User: The target is CtrA, a bacterial cell cycle response regulator, here from Filomicrobium and possibly just one domain of it. The binder is an 82-residue minibinder.

Target sequence: MQILLADDDTATLNFLKHALQGDGHDVSVAEDGNVALEQLTAPGATFALLIADVDMPGLDGITLCQRAATFAADMPILLMSAHHAELERVNGLSNARYEFLLKPFALEDMRAAVQRLLS

Starting binder: MSDEEKEFEQLAEMWAVMLFYARRIRRRGRATEEDLEEAEREMLERALRRAGEDDNPRLIAFYERVAEQFIDQFYKFYRRYQ

The two are predicted to dock like this:
Amino acid sequence: MQILLADDDTATLNFLKHALQGDGHDVSVAEDGNVALEQLTAPGATFALLIADVDMPGLDGITLCQRAATFAADMPILLMSAHHAELERVNGLSNARYEFLLKPFALEDMRAAVQRLLS
Amino acid sequence: MSDEEKEFEQLAEMWAVMLFYARRIRRRGRATEEDLEEAEREMLERALRRAGEDDNPRLIAFYERVAEQFIDQFYKFYRRYQ
């Protein structure tokens, strides 16, 4: 499955990319929300899942998801954040299929969420 | 083991150390200087051990770079709980 992974945290990005590739996914990476949005809107873009950190410079992950919902409403989203308080902001995204993980998380929790979202 | 598998093992090990200390800090509700010092020491010690057991310069540099990256990311987490 083609996955877009967005996080400005280089260590997190590197680890999660490798884990998802090891699970057989095709992973594209973005280091900020603006780069992620450019990839999502690129001609011929066909991502099955967006995995995005909430706390990104420029376009944050919640705004990115709101934008994605306007043109890729069927694409599920996995949001990641270090702070539980960000969950309240996500509850306002009424027309997106999404899950949320609190970073850092056990890798099996991410794998389970990805499987649920892609099913 | 392939170089790619060794790289992933280093990443996974650093993530696991970070996860252990983050869970400890969250349970307590605040971080201490000891949490930071222990996590940094653990990441560095594990990276240096891997570097000493390998003779591939690219892998040695990778082990050290990854440890530095995770230490930086853990520090950012730690600051939010001080």

What does the site look like?

Advisor: The target offers a largely nonpolar patch formed by F15 on a helix and P104, F105 and A106 on a loop. Nearby lie H83 and the acidic D9 and D55. The binder's first helix covers the patch, while its third faces the acidic side. All structures and binding effects here are computed, not measured.

User: What happens with W15Y and A22Y together?

Advisor: Predicted binding is weaker. Tyrosine 15 keeps tryptophan's hydrogen bond to the target's F105 backbone and its contact with F15 and F105, but no longer reaches T12 or P104. Tyrosine 22 bonds to the target's K103 backbone, while the binder's R26 loses its bond there. Either mutation could be responsible.

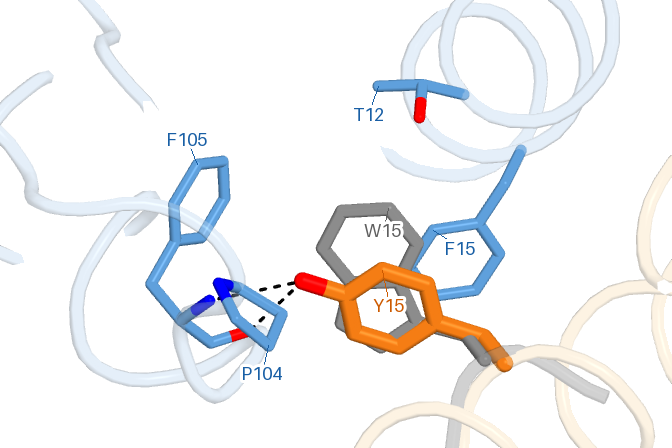
W15Y beside target T12, F15, P104 and F105, with the old side chain gray, the new one orange and target residues blue. In every panel, a dashed line is a polar contact in that particular model; the text goes by what most predictions agree on, which may be fewer bonds.

User: And R26V, farther along the first helix?

Advisor: Computed binding goes down. Arginine lies against the target's L102 and hydrogen-bonds to the K103 backbone. Valine, short and nonpolar, makes no lasting contact.

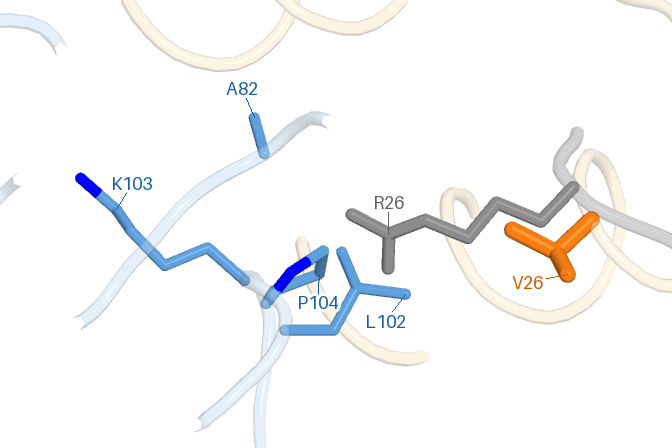
R26V with target A82, L102, K103 and P104.

User: How does L11K with F70G fare?

Advisor: Predicted affinity decreases sharply, and no reliable pose emerges. Originally, the binder's L11 rests on target N14, F15 and H18, and its F70 on target A11. Adding charge at one nonpolar contact while removing the side chain at another could explain this, but their effects cannot be separated.

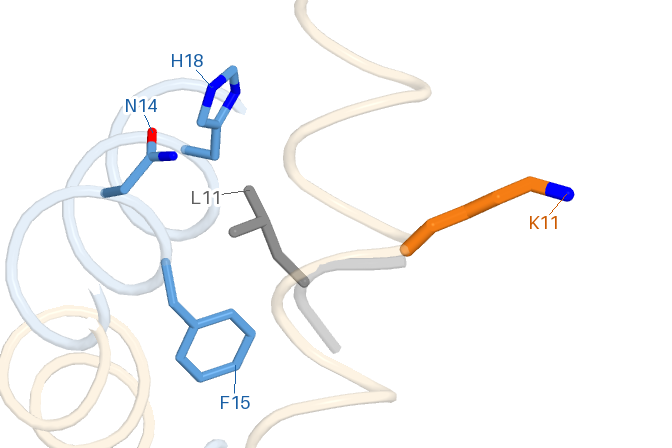
L11K laid onto the earlier pose, with target N14, F15 and H18.

User: What about L11Y with R26E?

Advisor: This variant is far inferior by the score. Tyrosine retains leucine's partners and adds a hydrogen bond to the target's N14. Glutamate only grazes target L102 and loses arginine's bond to the K103 backbone. That loss fits the valine result, though tyrosine may contribute too.

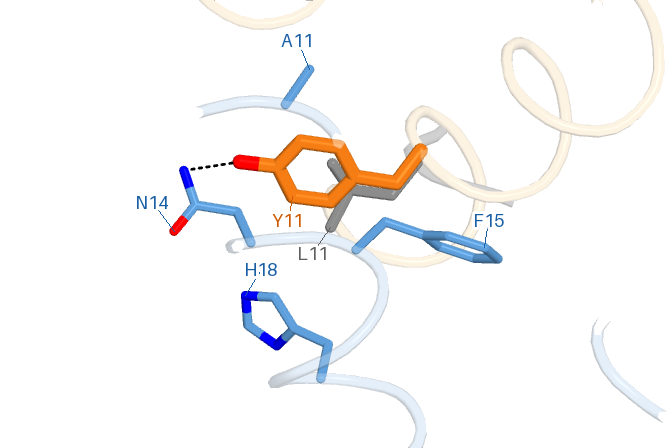
L11Y with target A11, N14, F15 and H18.

User: What do L44R and K76R do?

Advisor: Computed binding goes up, making this variant the current lead. Position 44, on the second helix, stays clear of the target, while R76 brushes target D9, which lysine did not steadily reach. The binder's R26 and F77 gain contacts with target P104, although its Q73 loses a hydrogen bond to D9. Arginine plausibly suits the acidic surroundings, but neither mutation is tested alone.

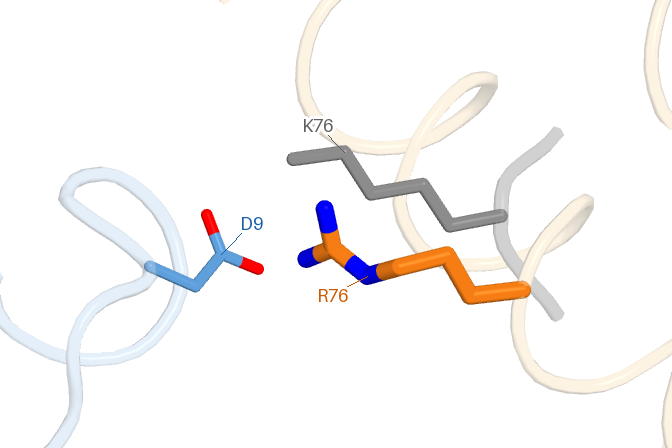
K76R with target D9.

User: With those carried forward, what does A12R do?

Advisor: Predicted affinity is about unchanged. Both side chains touch the target's F15, and arginine finds no additional partner. The current lead keeps alanine.

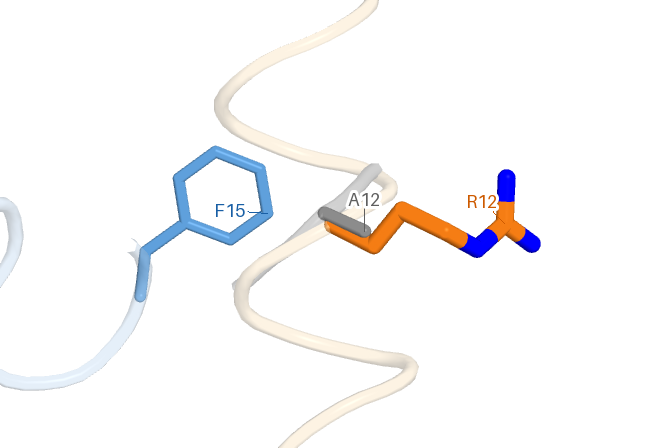
A12R with target F15.

User: How about R26I?

Advisor: Predicted binding is much weaker. In the current lead, arginine touches target L102 and bonds to the backbone of K103 and P104. Isoleucine only touches P104, and the binder's W15, M18 and F77 all lose contact with that proline. This suggests arginine helps seat the binder against the loop.

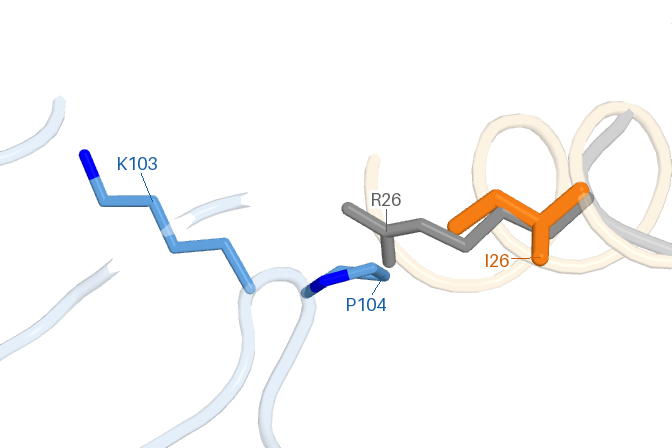
R26I with target K103 and P104, the old binder laid onto the new pose.

User: What comes of D72R, on the third helix?

Advisor: It is superior by the score and joins the current lead. Neither residue steadily contacts the target, although the binder's Y81 now meets target H83. Swapping negative for positive charge may suit the nearby acidic surface, but direct contacts do not explain the gain.

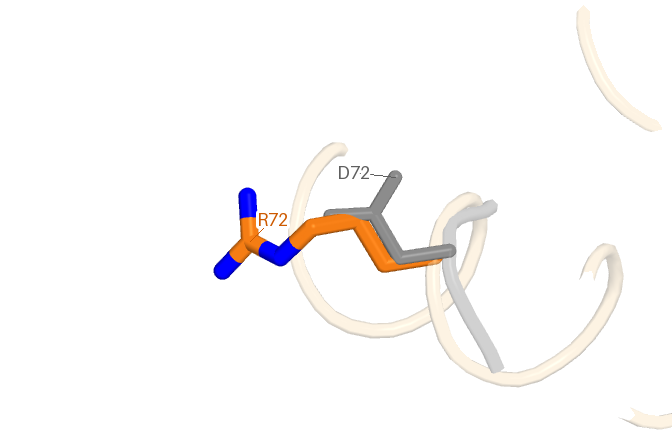
D72R, with no target residue close enough to draw.

User: And its neighbor, Q73S?

Advisor: Predicted affinity increases, so serine enters the current lead. Glutamine was merely resting against target D9, whereas serine hydrogen-bonds to it. The binder's Q69 also gains contact with target T10 and a bond to N14, though its R26 loses the bond to target P104. The smaller side chain may let the third helix settle more favorably.

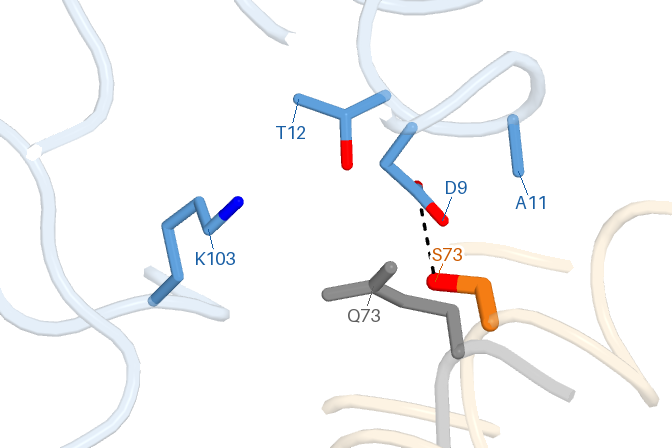
Q73S with target D9, A11, T12 and K103.

User: What is the effect of Y81F?

Advisor: Computed binding stays about level, and tyrosine remains. Phenylalanine keeps the contact with target H83 but lacks the hydroxyl that bonds to the A82 backbone. That bond apparently adds little.

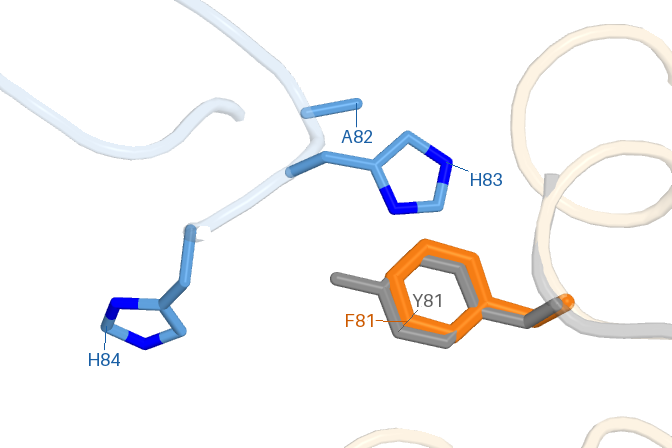
Y81F with target A82, H83 and H84.

User: What does W15V give?

Advisor: Computed binding goes down steeply, with no trustworthy pose. Tryptophan spans target T12, F15, P104 and F105 and donates a hydrogen bond to the F105 backbone. Valine is nonpolar too, but probably too small to bridge helix and loop, and its side chain cannot make that bond.

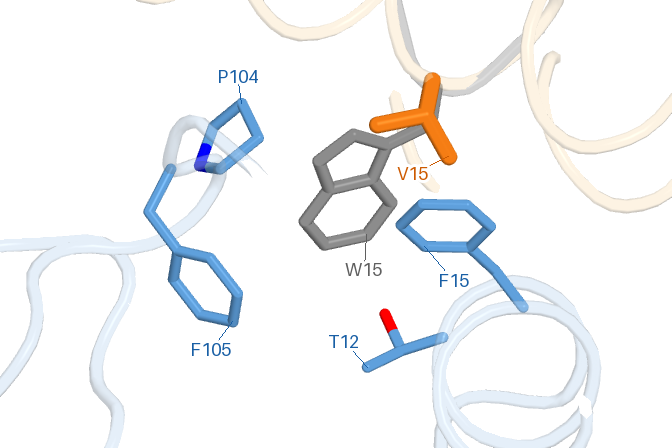
W15V laid onto the earlier pose, with target T12, F15, P104 and F105.

User: How does F70Q compare?

Advisor: It is roughly equal by the score and is not adopted. Phenylalanine sits against target A11, which glutamine only skims. An aromatic ring seems unnecessary here, hinting that lysine 11 or glycine's poor helix-forming tendency mattered in the L11K and F70G variant.

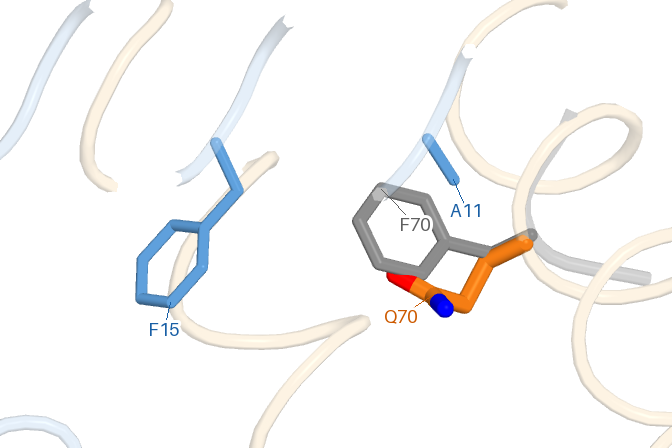
F70Q with target A11 and F15.

User: And F20K?

Advisor: Predicted binding is about as strong as before. Neither side chain has a stable contact with the target, which may be why so different a residue is tolerated. The current lead stands.

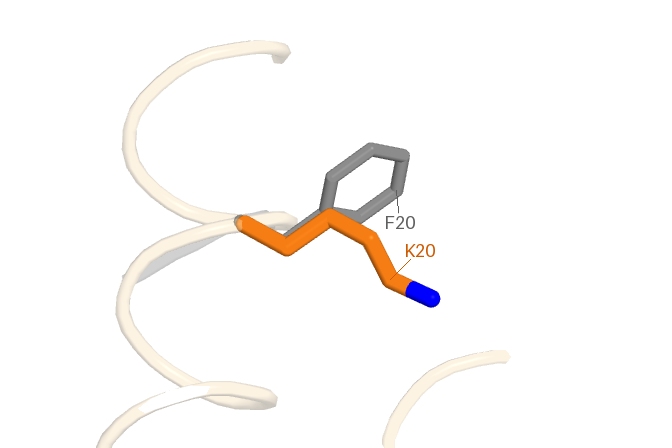
F20K, with no target residue near enough to show.

User: What about combining A12I and L19F?

Advisor: Predicted affinity decreases greatly. Isoleucine, like alanine in the current lead, only grazes target F15, and phenylalanine keeps leucine's partners, target P104, F105 and A106. However, the binder's F8 loses contact with target F15. The added bulk may shift the first helix, though this pair alone cannot show which mutation matters.

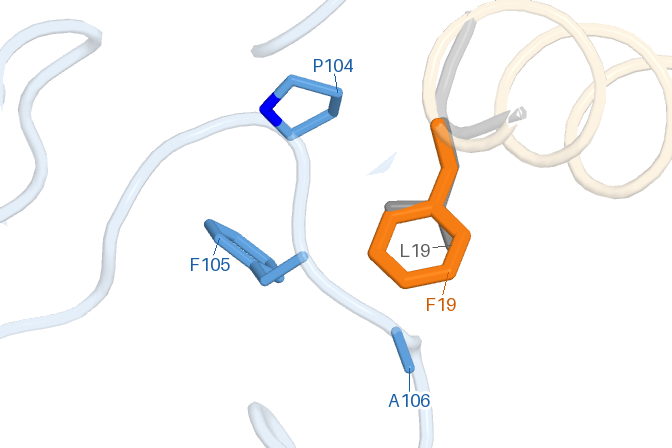
L19F with target P104, F105 and A106.

User: What follows from F77R?

Advisor: The variant is inferior by the score. Arginine forms a salt bridge with target D9 and touches A82, but gives up phenylalanine's contact with P104 and approaches the positively charged K103. The binder's R80 loses its salt bridge to target D55, and its R26 and Y81 lose their bonds to the target's A82 backbone. The new charge pair apparently cannot repay these costs.

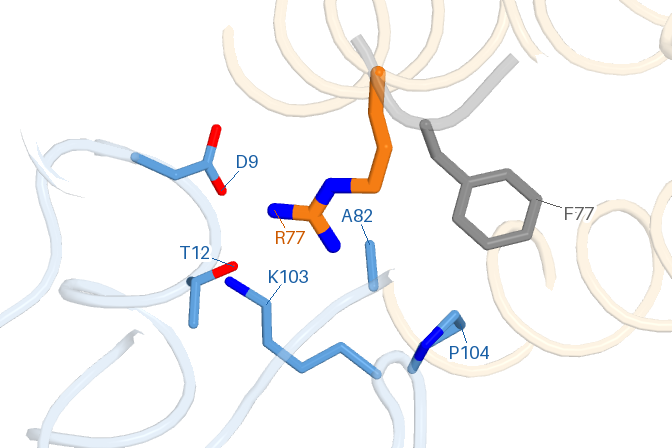
F77R with target D9, T12, A82, K103 and P104.

User: How do Q69E and R80Q fare together?

Advisor: Predicted affinity barely moves, so neither is kept. Glutamate retains glutamine's contact with target T10 and bond to N14, but loses A11. Glutamine 80 gives up arginine's salt bridges with target D55 and E86, and bonds to H83 through the backbone instead. Those bridges may be dispensable, or the mutations may offset each other.

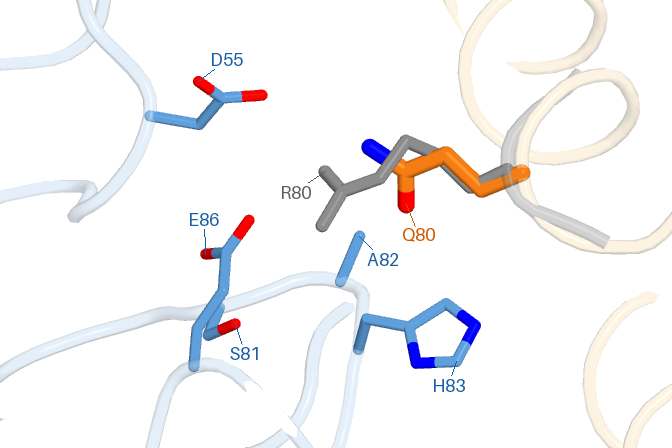
R80Q with target D55, S81, A82, H83 and E86.

User: What happens with W15S?

Advisor: Predicted binding is far weaker, and the complex has no dependable pose. Serine can hydrogen-bond but is too short to replace tryptophan across target T12, F15, P104 and F105. Together with valine, it suggests that this position needs a large side chain.

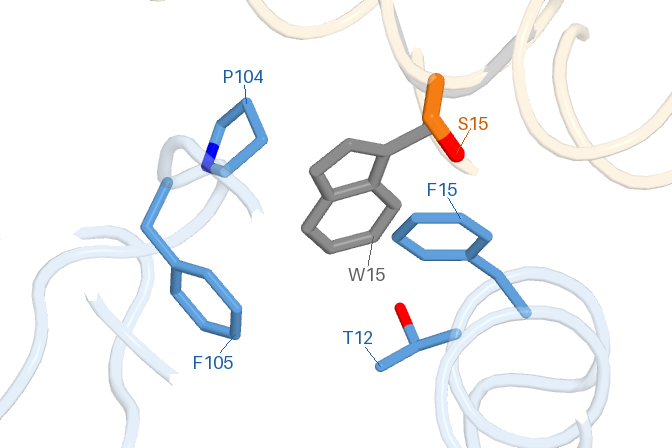
W15S laid onto the earlier pose, with target T12, F15, P104 and F105.

User: And L19F by itself?

Advisor: Computed binding goes down. The ring touches target P104, F105 and A106 just as leucine does, but the binder's R26 and Y81 lose their bonds to the target's A82 backbone. Leucine's shape probably fits better. The drop is smaller than with A12I included, so isoleucine seems to add a cost in that pairing.

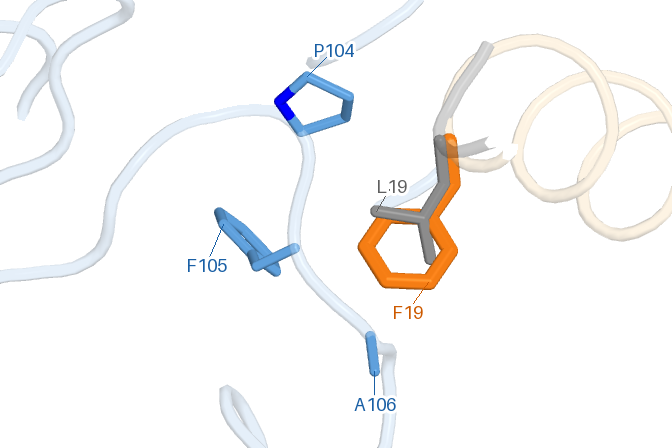
L19F alone, with target P104, F105 and A106.

User: What does S73D do?

Advisor: Predicted affinity decreases markedly. Serine's hydrogen bond to target D9 gives way to two negative charges side by side, which probably repel. The binder's Q69 also loses its bond to target N14, and its R26 and Y81 lose theirs to A82. A regained bond from R26 to the target's P104 backbone does not compensate.

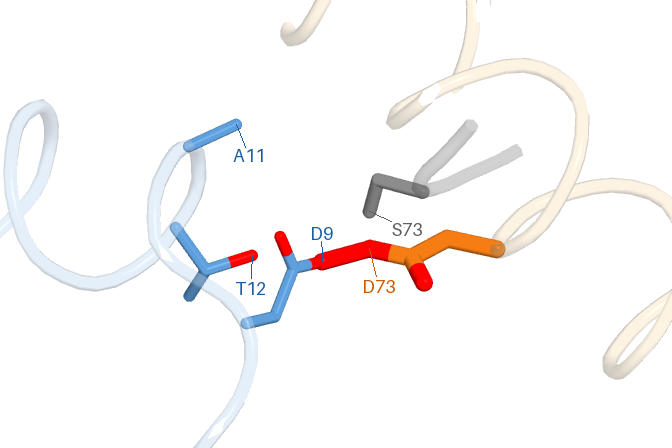
S73D with target D9, A11 and T12.

User: Which design is best overall?

Advisor: The one carrying L44R, D72R, Q73S and K76R. Its predicted binding is much stronger than the starting binder's, and its interface is confidently modelled, with R76 now forming salt bridges to target D8 and D9.

Final binder: MSDEEKEFEQLAEMWAVMLFYARRIRRRGRATEEDLEEAEREMRERALRRAGEDDNPRLIAFYERVAEQFIRSFYRFYRRYQ

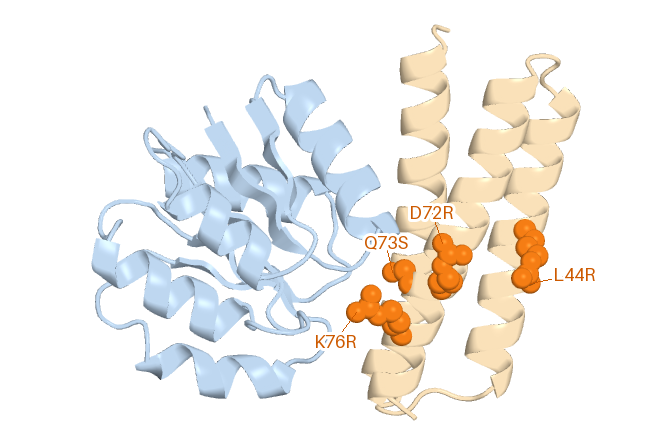
The final complex, with the target pale blue, the binder pale orange and side chains that differ from the start as orange spheres.

User: So what does this target want from a binder?

Advisor: The predictions favor a first helix that fits the nonpolar patch closely. That means tryptophan at binder position 15, bridging target F15 and the P104 and F105 loop, leucine at 19, and arginine at 26 reaching the loop's backbone. The binder's F8, L11, M18 and A22 complete this face, though none is tested alone.

On the third helix, they favor serine at 73 bonding to target D9, phenylalanine at 77 against target P104, and arginine at 72. Arginine at 76 suits target D8 and D9, but its benefit is not separated from that of L44R. Binder positions 20, 70 and 81 tolerate the substitutions tried, as do 69 and 80 when changed together.

The predictions argue against small residues at binder position 15, branched nonpolar residues at 26, phenylalanine at 19 and negative charge at 73. Positive charge also needs careful placement: at 77, beside target K103, it gains a salt bridge and still lowers predicted affinity.